Engineer: A tryptophan sits among proline-rich loops at this site on the target, a DUF4280 domain-containing protein from Francisellaceae.

The target sequence is: MSNFVVNNALLKCSFGTTPTPLTILPKGSLVKGQSQLAATINDHIPMVNIKPFGMCNSPSNPAGMGKPIVPTPCPCVPIIPSPWTPPATKTKVNGQPALLKNAICMCVWGGQISINTPGQMIITAK

The starting minibinder is: DDDSDYVVLAERTVDVVAGGKTFTFRVRARRRADGTYALVIRNLNNGSPPVPQDVSKEDVERFKQ

A model of the two together, with the target as the first chain:
């Protein structure tokens, strides 16, 4: 059991200097938790769902590798090719597994992205 | 930039403020000749390479909103 995640959930990256809100945009049927749009594991698209975490402390981040070379921290460039994991096993939103607070996703520069606050504290699922 | 290899469907700039400085990124949505889609993200403040991520058609439509 974990909290159901909705729009404006607060995200953190293990290399990021600043938490950032999760953005969920309308699609198909509007499924909501506590008046906010519900998230799915597929809501991991950079610059759409997940915006930069301020600066990034990852030495692998190419934003520090231009000219001039910018040491860490450098600007966050989130690249997150895989969905959030683990998926909800019994709860779907518009045919996709719901996003729960216990899920993470990985930035290709090595950052683990986690959910600090799920945006609502009433609804749990699995 | 060969148009026969991809089509640019949309472009936005995104400003990120961190540590009192503004960083500007260009985000382009592309459709490839094979019908797949990508978002390509480039830091406009330096010469770092652009970074692609494969996305769905639905992700591109949301990006356009």
């Amino acid at each position: 059991m974990s909290n159901f995640v909705v729009n404006n959930a607060l995200l953190k990256c293990s290399f990021g200097t600043t938490p950032t809100p999760l953005t969920i945009l309308p699609k198909g049927s509007l499924v909501k938790g506590q008046s906010q749009l519900a998230a799915t594991i597929n809501d991991h698209i950079p610059m759409v769902n997940i915006k930069p975490f301020g600066m990034c402390n990852s030495p692998s981040n190419p934003a520090g590798m231009g000219k001039p070379i910018v040491p860490t921290p450098c600007p966050c460039v989130p690249i997150i090719p895989s969905p959030w994991t683990p998926p909800a096993t019994k709860t779907k939103v518009n045919g996709q597994p719901a996003l729960l607070k216990n899920a993470i996703c990985m930035c290709v520069w090595g950052g683990q992205i986690s959910i600090n606050t799920p945006g609502q504290m009433i609804i749990t699922a699995k | 930039d060969d148009d026969s290899d991809y089509v640019v469907l949309a472009e936005r700039t995104v400003d990120v403020v961190a540590g009192g400085k503004t960083f500007t990124f260009r985000v382009r949505a592309r459709r490839r000749a094979d019908g797949t889609y990508a978002l390509v993200i480039r830091n406009l403040n330096n010469g770092s390479p652009p970074v692609p991520q494969d996305v769905s058609k639905e992700d591109v439509e949301r990006f356009k909103q």

Analyst: Every gain, loss or lack of change described here is a computed estimate, as are the structures, and none is a measurement.

Engineer: What does V55M do to the binder?

Analyst: It makes a poorer predicted binder. V55 lies in a binder loop against target I45, and with methionine there is no reliable placement on the target. The longer, more flexible side chain may fit less neatly than compact valine.

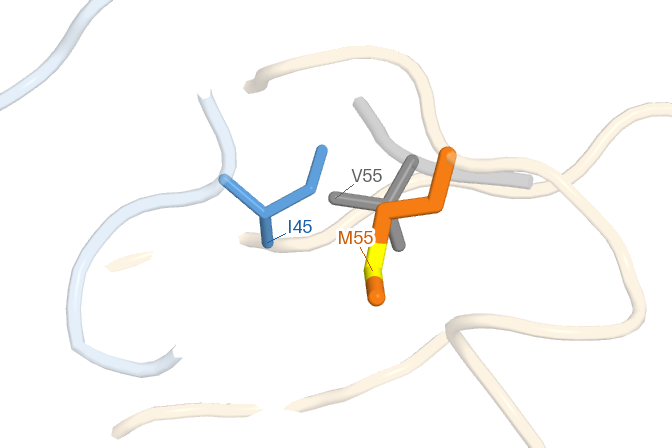
V55M beside target I45, with the old side chain gray, the new one orange and the target blue. Only one of the repeated predictions is pictured each time, with dashes for its possible hydrogen bonds; the text follows the consensus of the predictions, so the two can differ.

Engineer: And F25K, in the second strand?

Analyst: That variant is a far poorer predicted binder. Binder F25 rests on target P75 and V77, whereas the lysine version has no dependable pose. Trading an aromatic ring for a charge probably suits this nonpolar patch badly.

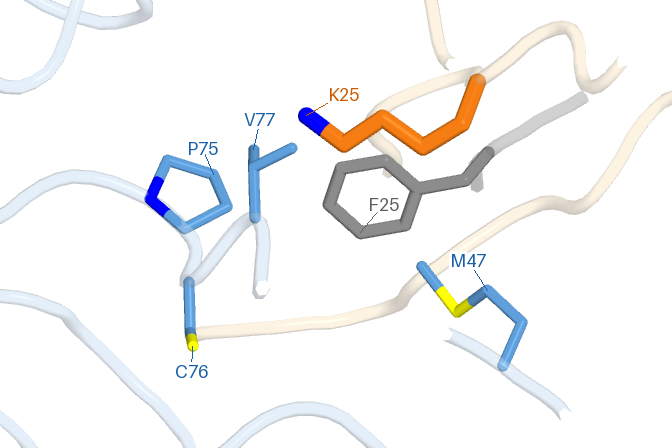
F25K with target M47, P75, C76 and V77.

Engineer: What about I41V, in the third strand?

Analyst: It gives a much poorer predicted binder. Binder I41 reaches target P46, M47 and V77. Valine is only one carbon smaller, yet the complex becomes uncertain, which suggests that the packing depends on isoleucine's reach.

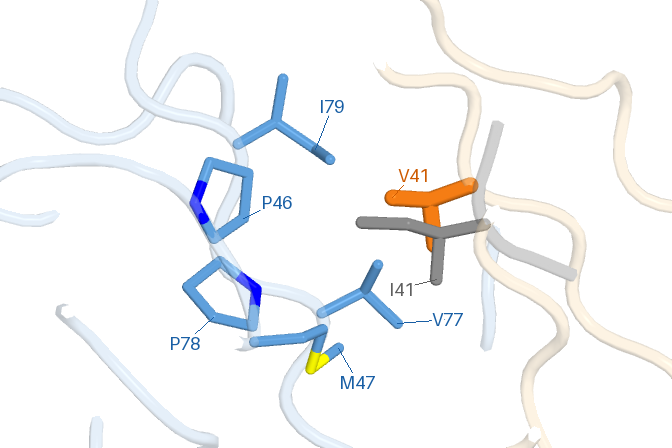
I41V with target P46, M47, V77 and I79.

Engineer: How does F23M fare?

Analyst: The result is a poorer predicted binder. F23, in the binder's second strand, lies against target P75. Methionine keeps the position nonpolar, but no trustworthy pose emerges.

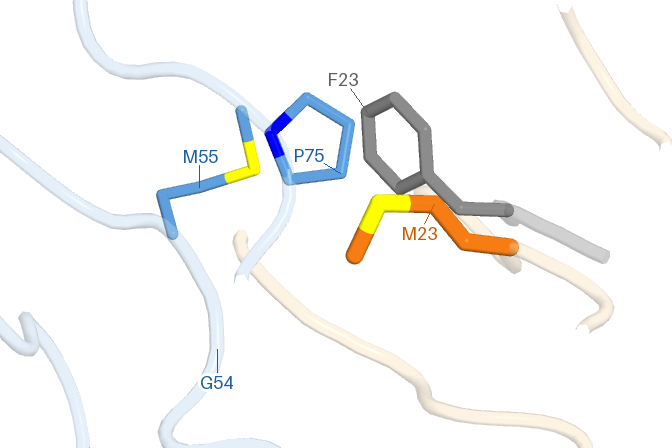
F23M with target G54, M55 and P75.

Engineer: And F23N at the same position?

Analyst: This is a better predicted binder, and it becomes the working design. Asparagine keeps the contact with target P75. Binder F25 gains target P52, while binder N46 loses its hydrogen bond to the backbone of target A63. A ring appears unnecessary here, though the contacts don't explain why asparagine outdoes methionine.

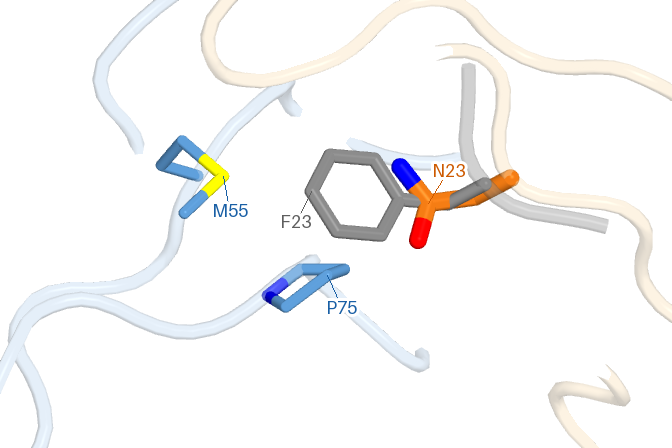
F23N with target M55 and P75.

Engineer: What happens with Q53N, in the fourth strand?

Analyst: The design becomes a far poorer predicted binder. Binder Q53 touches target P46, I80 and P81 and hydrogen-bonds to the I80 backbone. The variant has no convincing pose, perhaps because the shorter amide reaches that backbone less easily in this design.

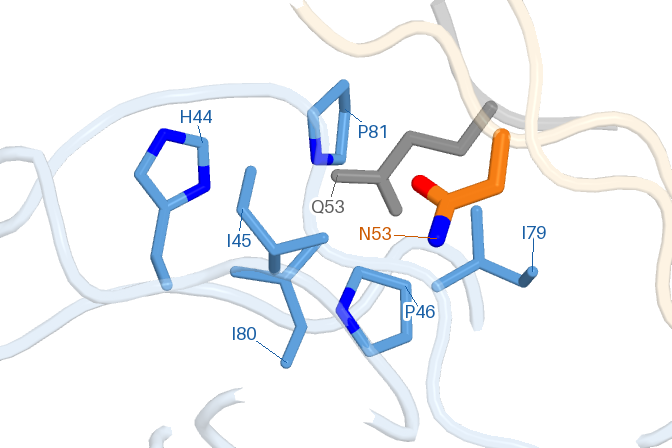
Q53N laid onto the earlier design's pose, with target P46, I80 and P81.

Engineer: What about T13Y, in the first strand?

Analyst: It is about as good a predicted binder as the working design, so T13 stays. Neither threonine nor the larger tyrosine makes lasting contact with the target.

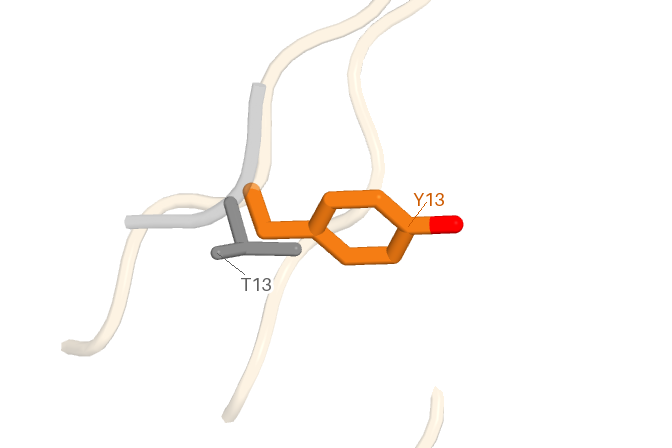
T13Y, with no target residue close enough to draw.

Engineer: What do R42Q and V60I do together?

Analyst: They yield a better predicted binder, and both are carried forward. Neither position, in the third strand and the helix respectively, holds a steady target contact before or after. Elsewhere, binder V14 gains target M47, binder P49 gains target M65, and binder I41 exchanges target V77 for I79. The effect may be indirect, and it can't be assigned to either mutation.

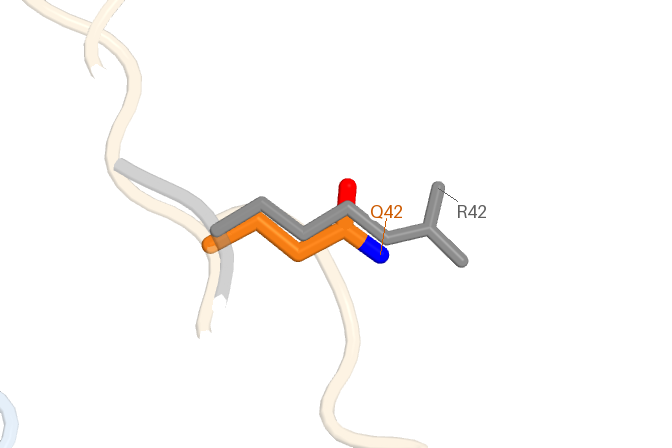
R42Q, with no target residue near enough to show.

Engineer: How does Q53N behave on this working design?

Analyst: Again it is a far poorer predicted binder. Glutamine still meets target P46, I80 and P81 and bonds to the I80 backbone, while asparagine leaves the binder's placement unresolved.

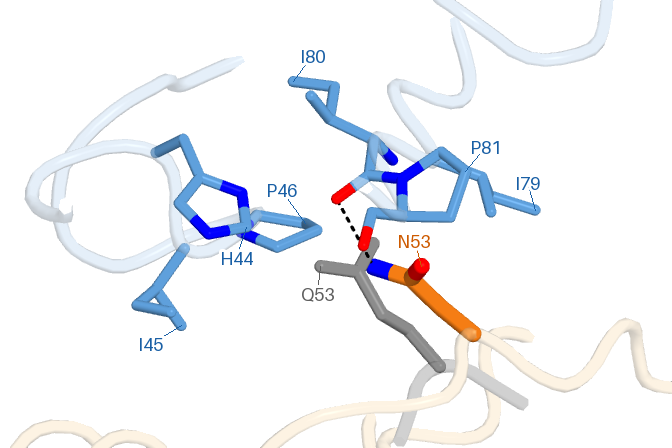
Q53N with target P46, I79, I80 and P81.

Engineer: And Q53H with D59Y?

Analyst: That pair makes a much poorer predicted binder, with no reliable pose. Histidine replaces the flexible amide bonded to target I80 with a rigid ring, and tyrosine adds bulk where D59, in the binder's helix, meets target I45. Either could be responsible.

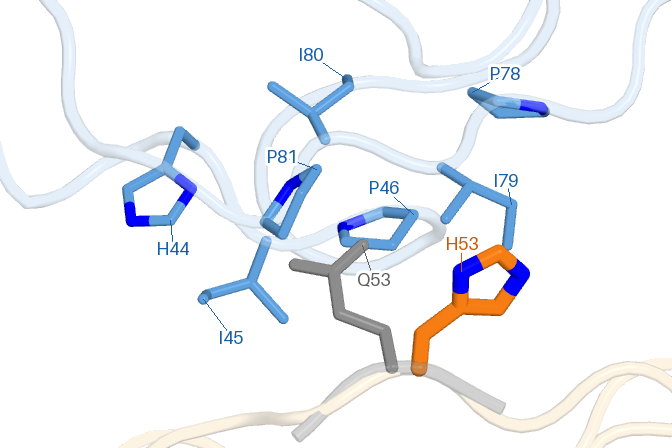
Q53H laid onto the earlier design's pose, with target I45, P46, I80 and P81.

Engineer: What does N46I do?

Analyst: It gives a poorer predicted binder. N46, in a binder loop, only grazes target A63, K67 and P75, whereas isoleucine settles against A63 and P75. The added packing doesn't explain the loss, though asparagine may suit the loop's shape better.

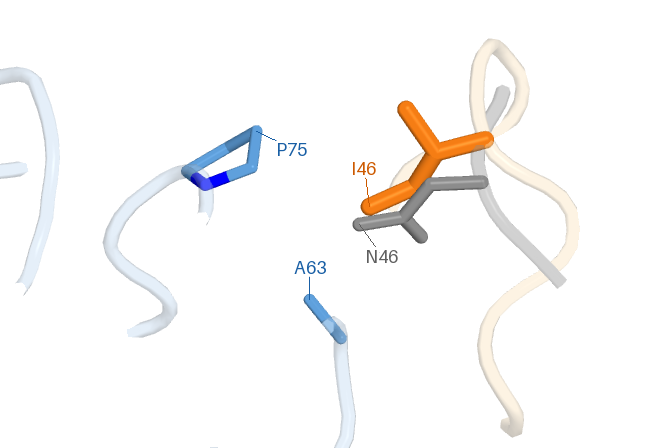
N46I with target A63 and P75.

Engineer: What about N23W with Q53H?

Analyst: This variant is a far poorer predicted binder. It alters both the contact with target P75 and the residue bonded to target I80, and no credible complex results. Both histidine variants fare badly, which casts suspicion on Q53H, but neither isolates it.

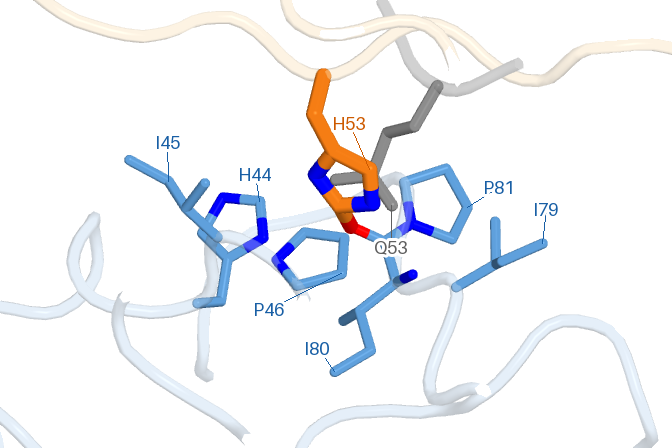
Q53H with target P46, I79, I80 and P81.

Engineer: And N43L, in the third strand?

Analyst: It is a better predicted binder and becomes the working design. Asparagine only brushes target P75, while leucine sits against it, plausibly a better match for proline's nonpolar ring. Binder N46 regains its hydrogen bond to the target A63 backbone, although binder P49 loses target M65.

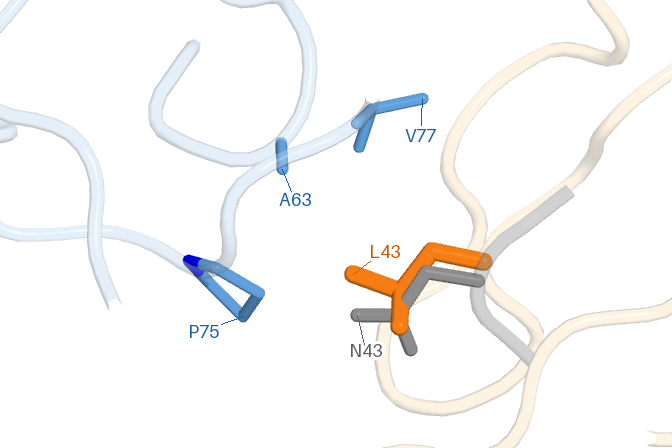
N43L with target A63, P75 and V77.

Engineer: How do I41F and S48T fare together?

Analyst: They produce a much poorer predicted binder, whose placement is uncertain. Binder I41 fits against target P46, M47 and I79, while the binder's loop residue S48 only skims target P62 and A63. Crowding by phenylalanine is plausible, but threonine's share can't be separated.

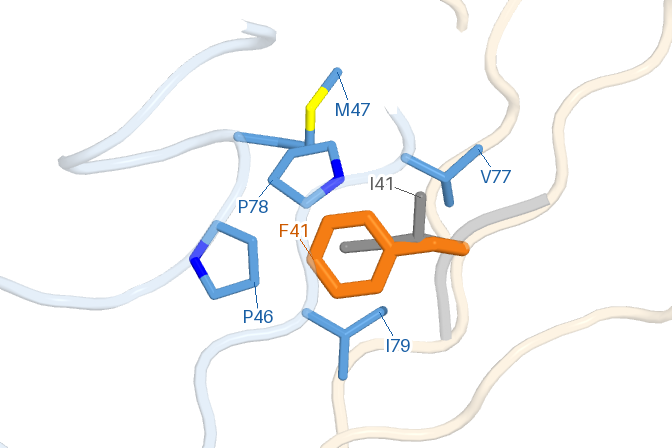
I41F laid onto the earlier design's pose, with target P46, M47, V77 and I79.

Engineer: What about V55W?

Analyst: Tryptophan makes a far poorer predicted binder. Valine's contact with target I45 gives way to an unresolved pose. Together with the methionine result, this suggests limited room for a larger side chain.

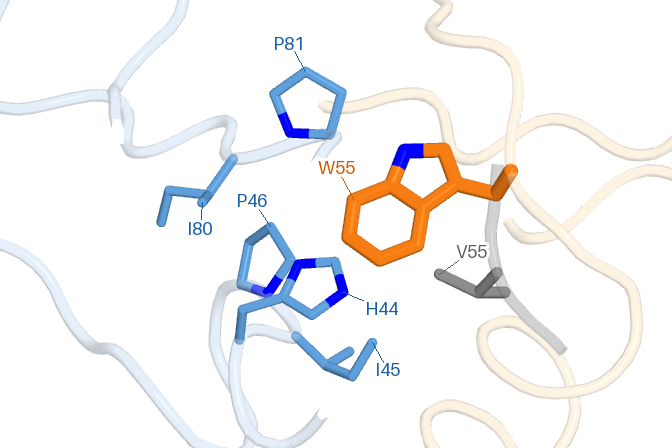
V55W with target H44, I45, P46, I80 and P81.

Engineer: And L43V?

Analyst: That is a comparable predicted binder, so L43 stays. Valine also rests on target P75. Binder I41 moves from target I79 to V77, while binder S48 gains target A63 and binder Q53 gains target I79. Either aliphatic side chain seems adequate beside the proline.

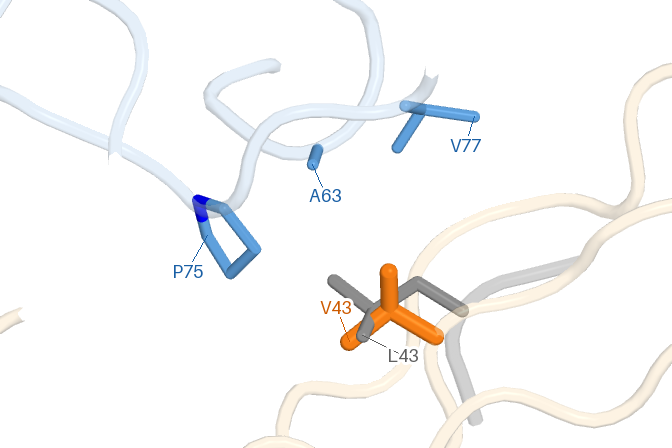
L43V with target A63, P75 and V77.

Engineer: What happens when Q53N comes with R62E?

Analyst: The pair gives a better predicted binder, and both mutations join the working design. In the binder's helix, R62 lies against target L25 and the likewise positive K27, and hydrogen-bonds to the target P26 backbone. E62 instead forms a salt bridge with K27 and touches target L25 and V48, though it sits near the negative target D43. Binder Q65 now bonds to the P26 backbone. Binder N53 keeps the hydrogen bond to target I80 and the contact with P46, with its other packing moving from I80 and P81 to I79.

Engineer: How does that square with Q53N alone?

Analyst: Turning charge repulsion into attraction may steady the complex enough for the shorter amide to work. That is an inference, since R62E never appears alone and this design also carries N43L, which the earlier Q53N variants lack.

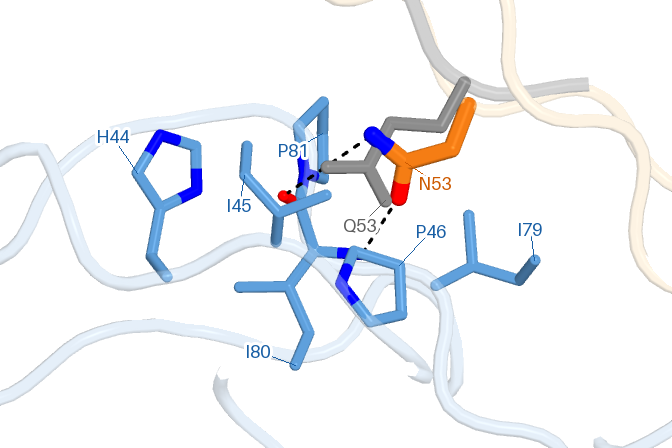
Q53N with target I45, P46, I79, I80 and P81.

Engineer: What does Q65Y do at the binder's C-terminus?

Analyst: It leaves a far poorer predicted binder. Glutamine's hydrogen bond to the target P26 backbone disappears, and tyrosine finds no steady partner. The binder shifts, with its F25 losing target C76 and its F63 losing target V48, although E62 is no longer near target D43. The glutamine may help anchor this end.

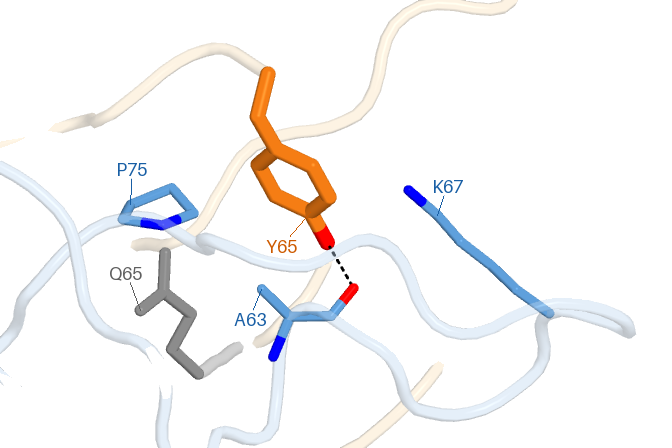
Q65Y, with the old binder laid onto the new pose and target A63, K67 and P75 drawn.

Engineer: And S48W?

Analyst: That is a poorer predicted binder, so S48 stays. Serine scarcely reaches target P62 and A63. Tryptophan rests on target M65, but binder P49 loses target P62, so the bulky ring may displace the loop.

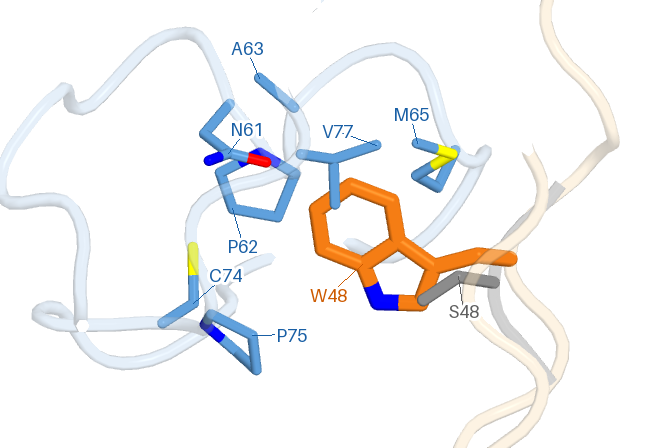
S48W with target P62, A63, M65 and P75.

Engineer: Which design comes out best overall?

Analyst: The one carrying F23N, R42Q, N43L, Q53N, V60I and R62E. It is a far better predicted binder than the start, with a confidently modelled interface.

Its sequence is: DDDSDYVVLAERTVDVVAGGKTNTFRVRARRRADGTYALVIQLLNNGSPPVPNDVSKEDIEEFKQ

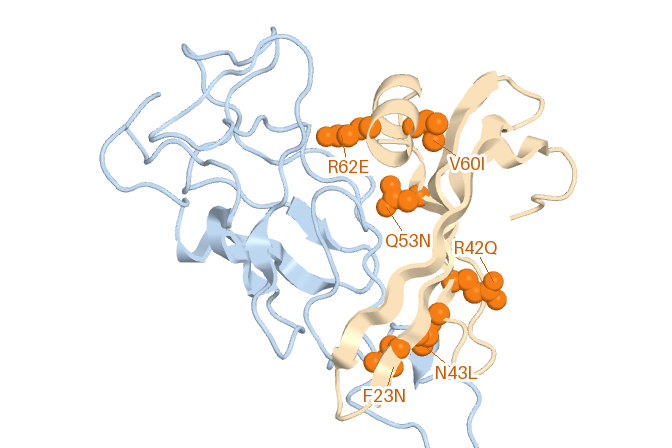
The whole final complex, with the target pale blue, the binder pale orange and side chains that differ from the start as orange spheres.

Engineer: So what does this target want from a binder?

Analyst: The predictions favor closely fitted nonpolar side chains against its loops. Binder V14, F25, V27 and I41 gather around target M47, with F25 also covering P52, C76 and V77, and binder V51 meets target I79 and W109. They favor phenylalanine at binder position 25, isoleucine at 41 and compact valine at 55. Beside target P75, they favor leucine or valine at 43 and asparagine at 23.

Around that core, the preferred design uses amides to hydrogen-bond to the target backbone: binder N46 to A63, N53 to I80 and Q65 to P26. Asparagine at 53 is favored only in the design that also has E62 facing target K27, and otherwise glutamine is the safer choice.

The predictions argue against lysine at 25, a shorter side chain at 41, methionine at 23, extra bulk at 48 or 55, and swapping the amides at 46 and 65 for more hydrophobic groups. A new contact alone does not ensure a better predicted binder.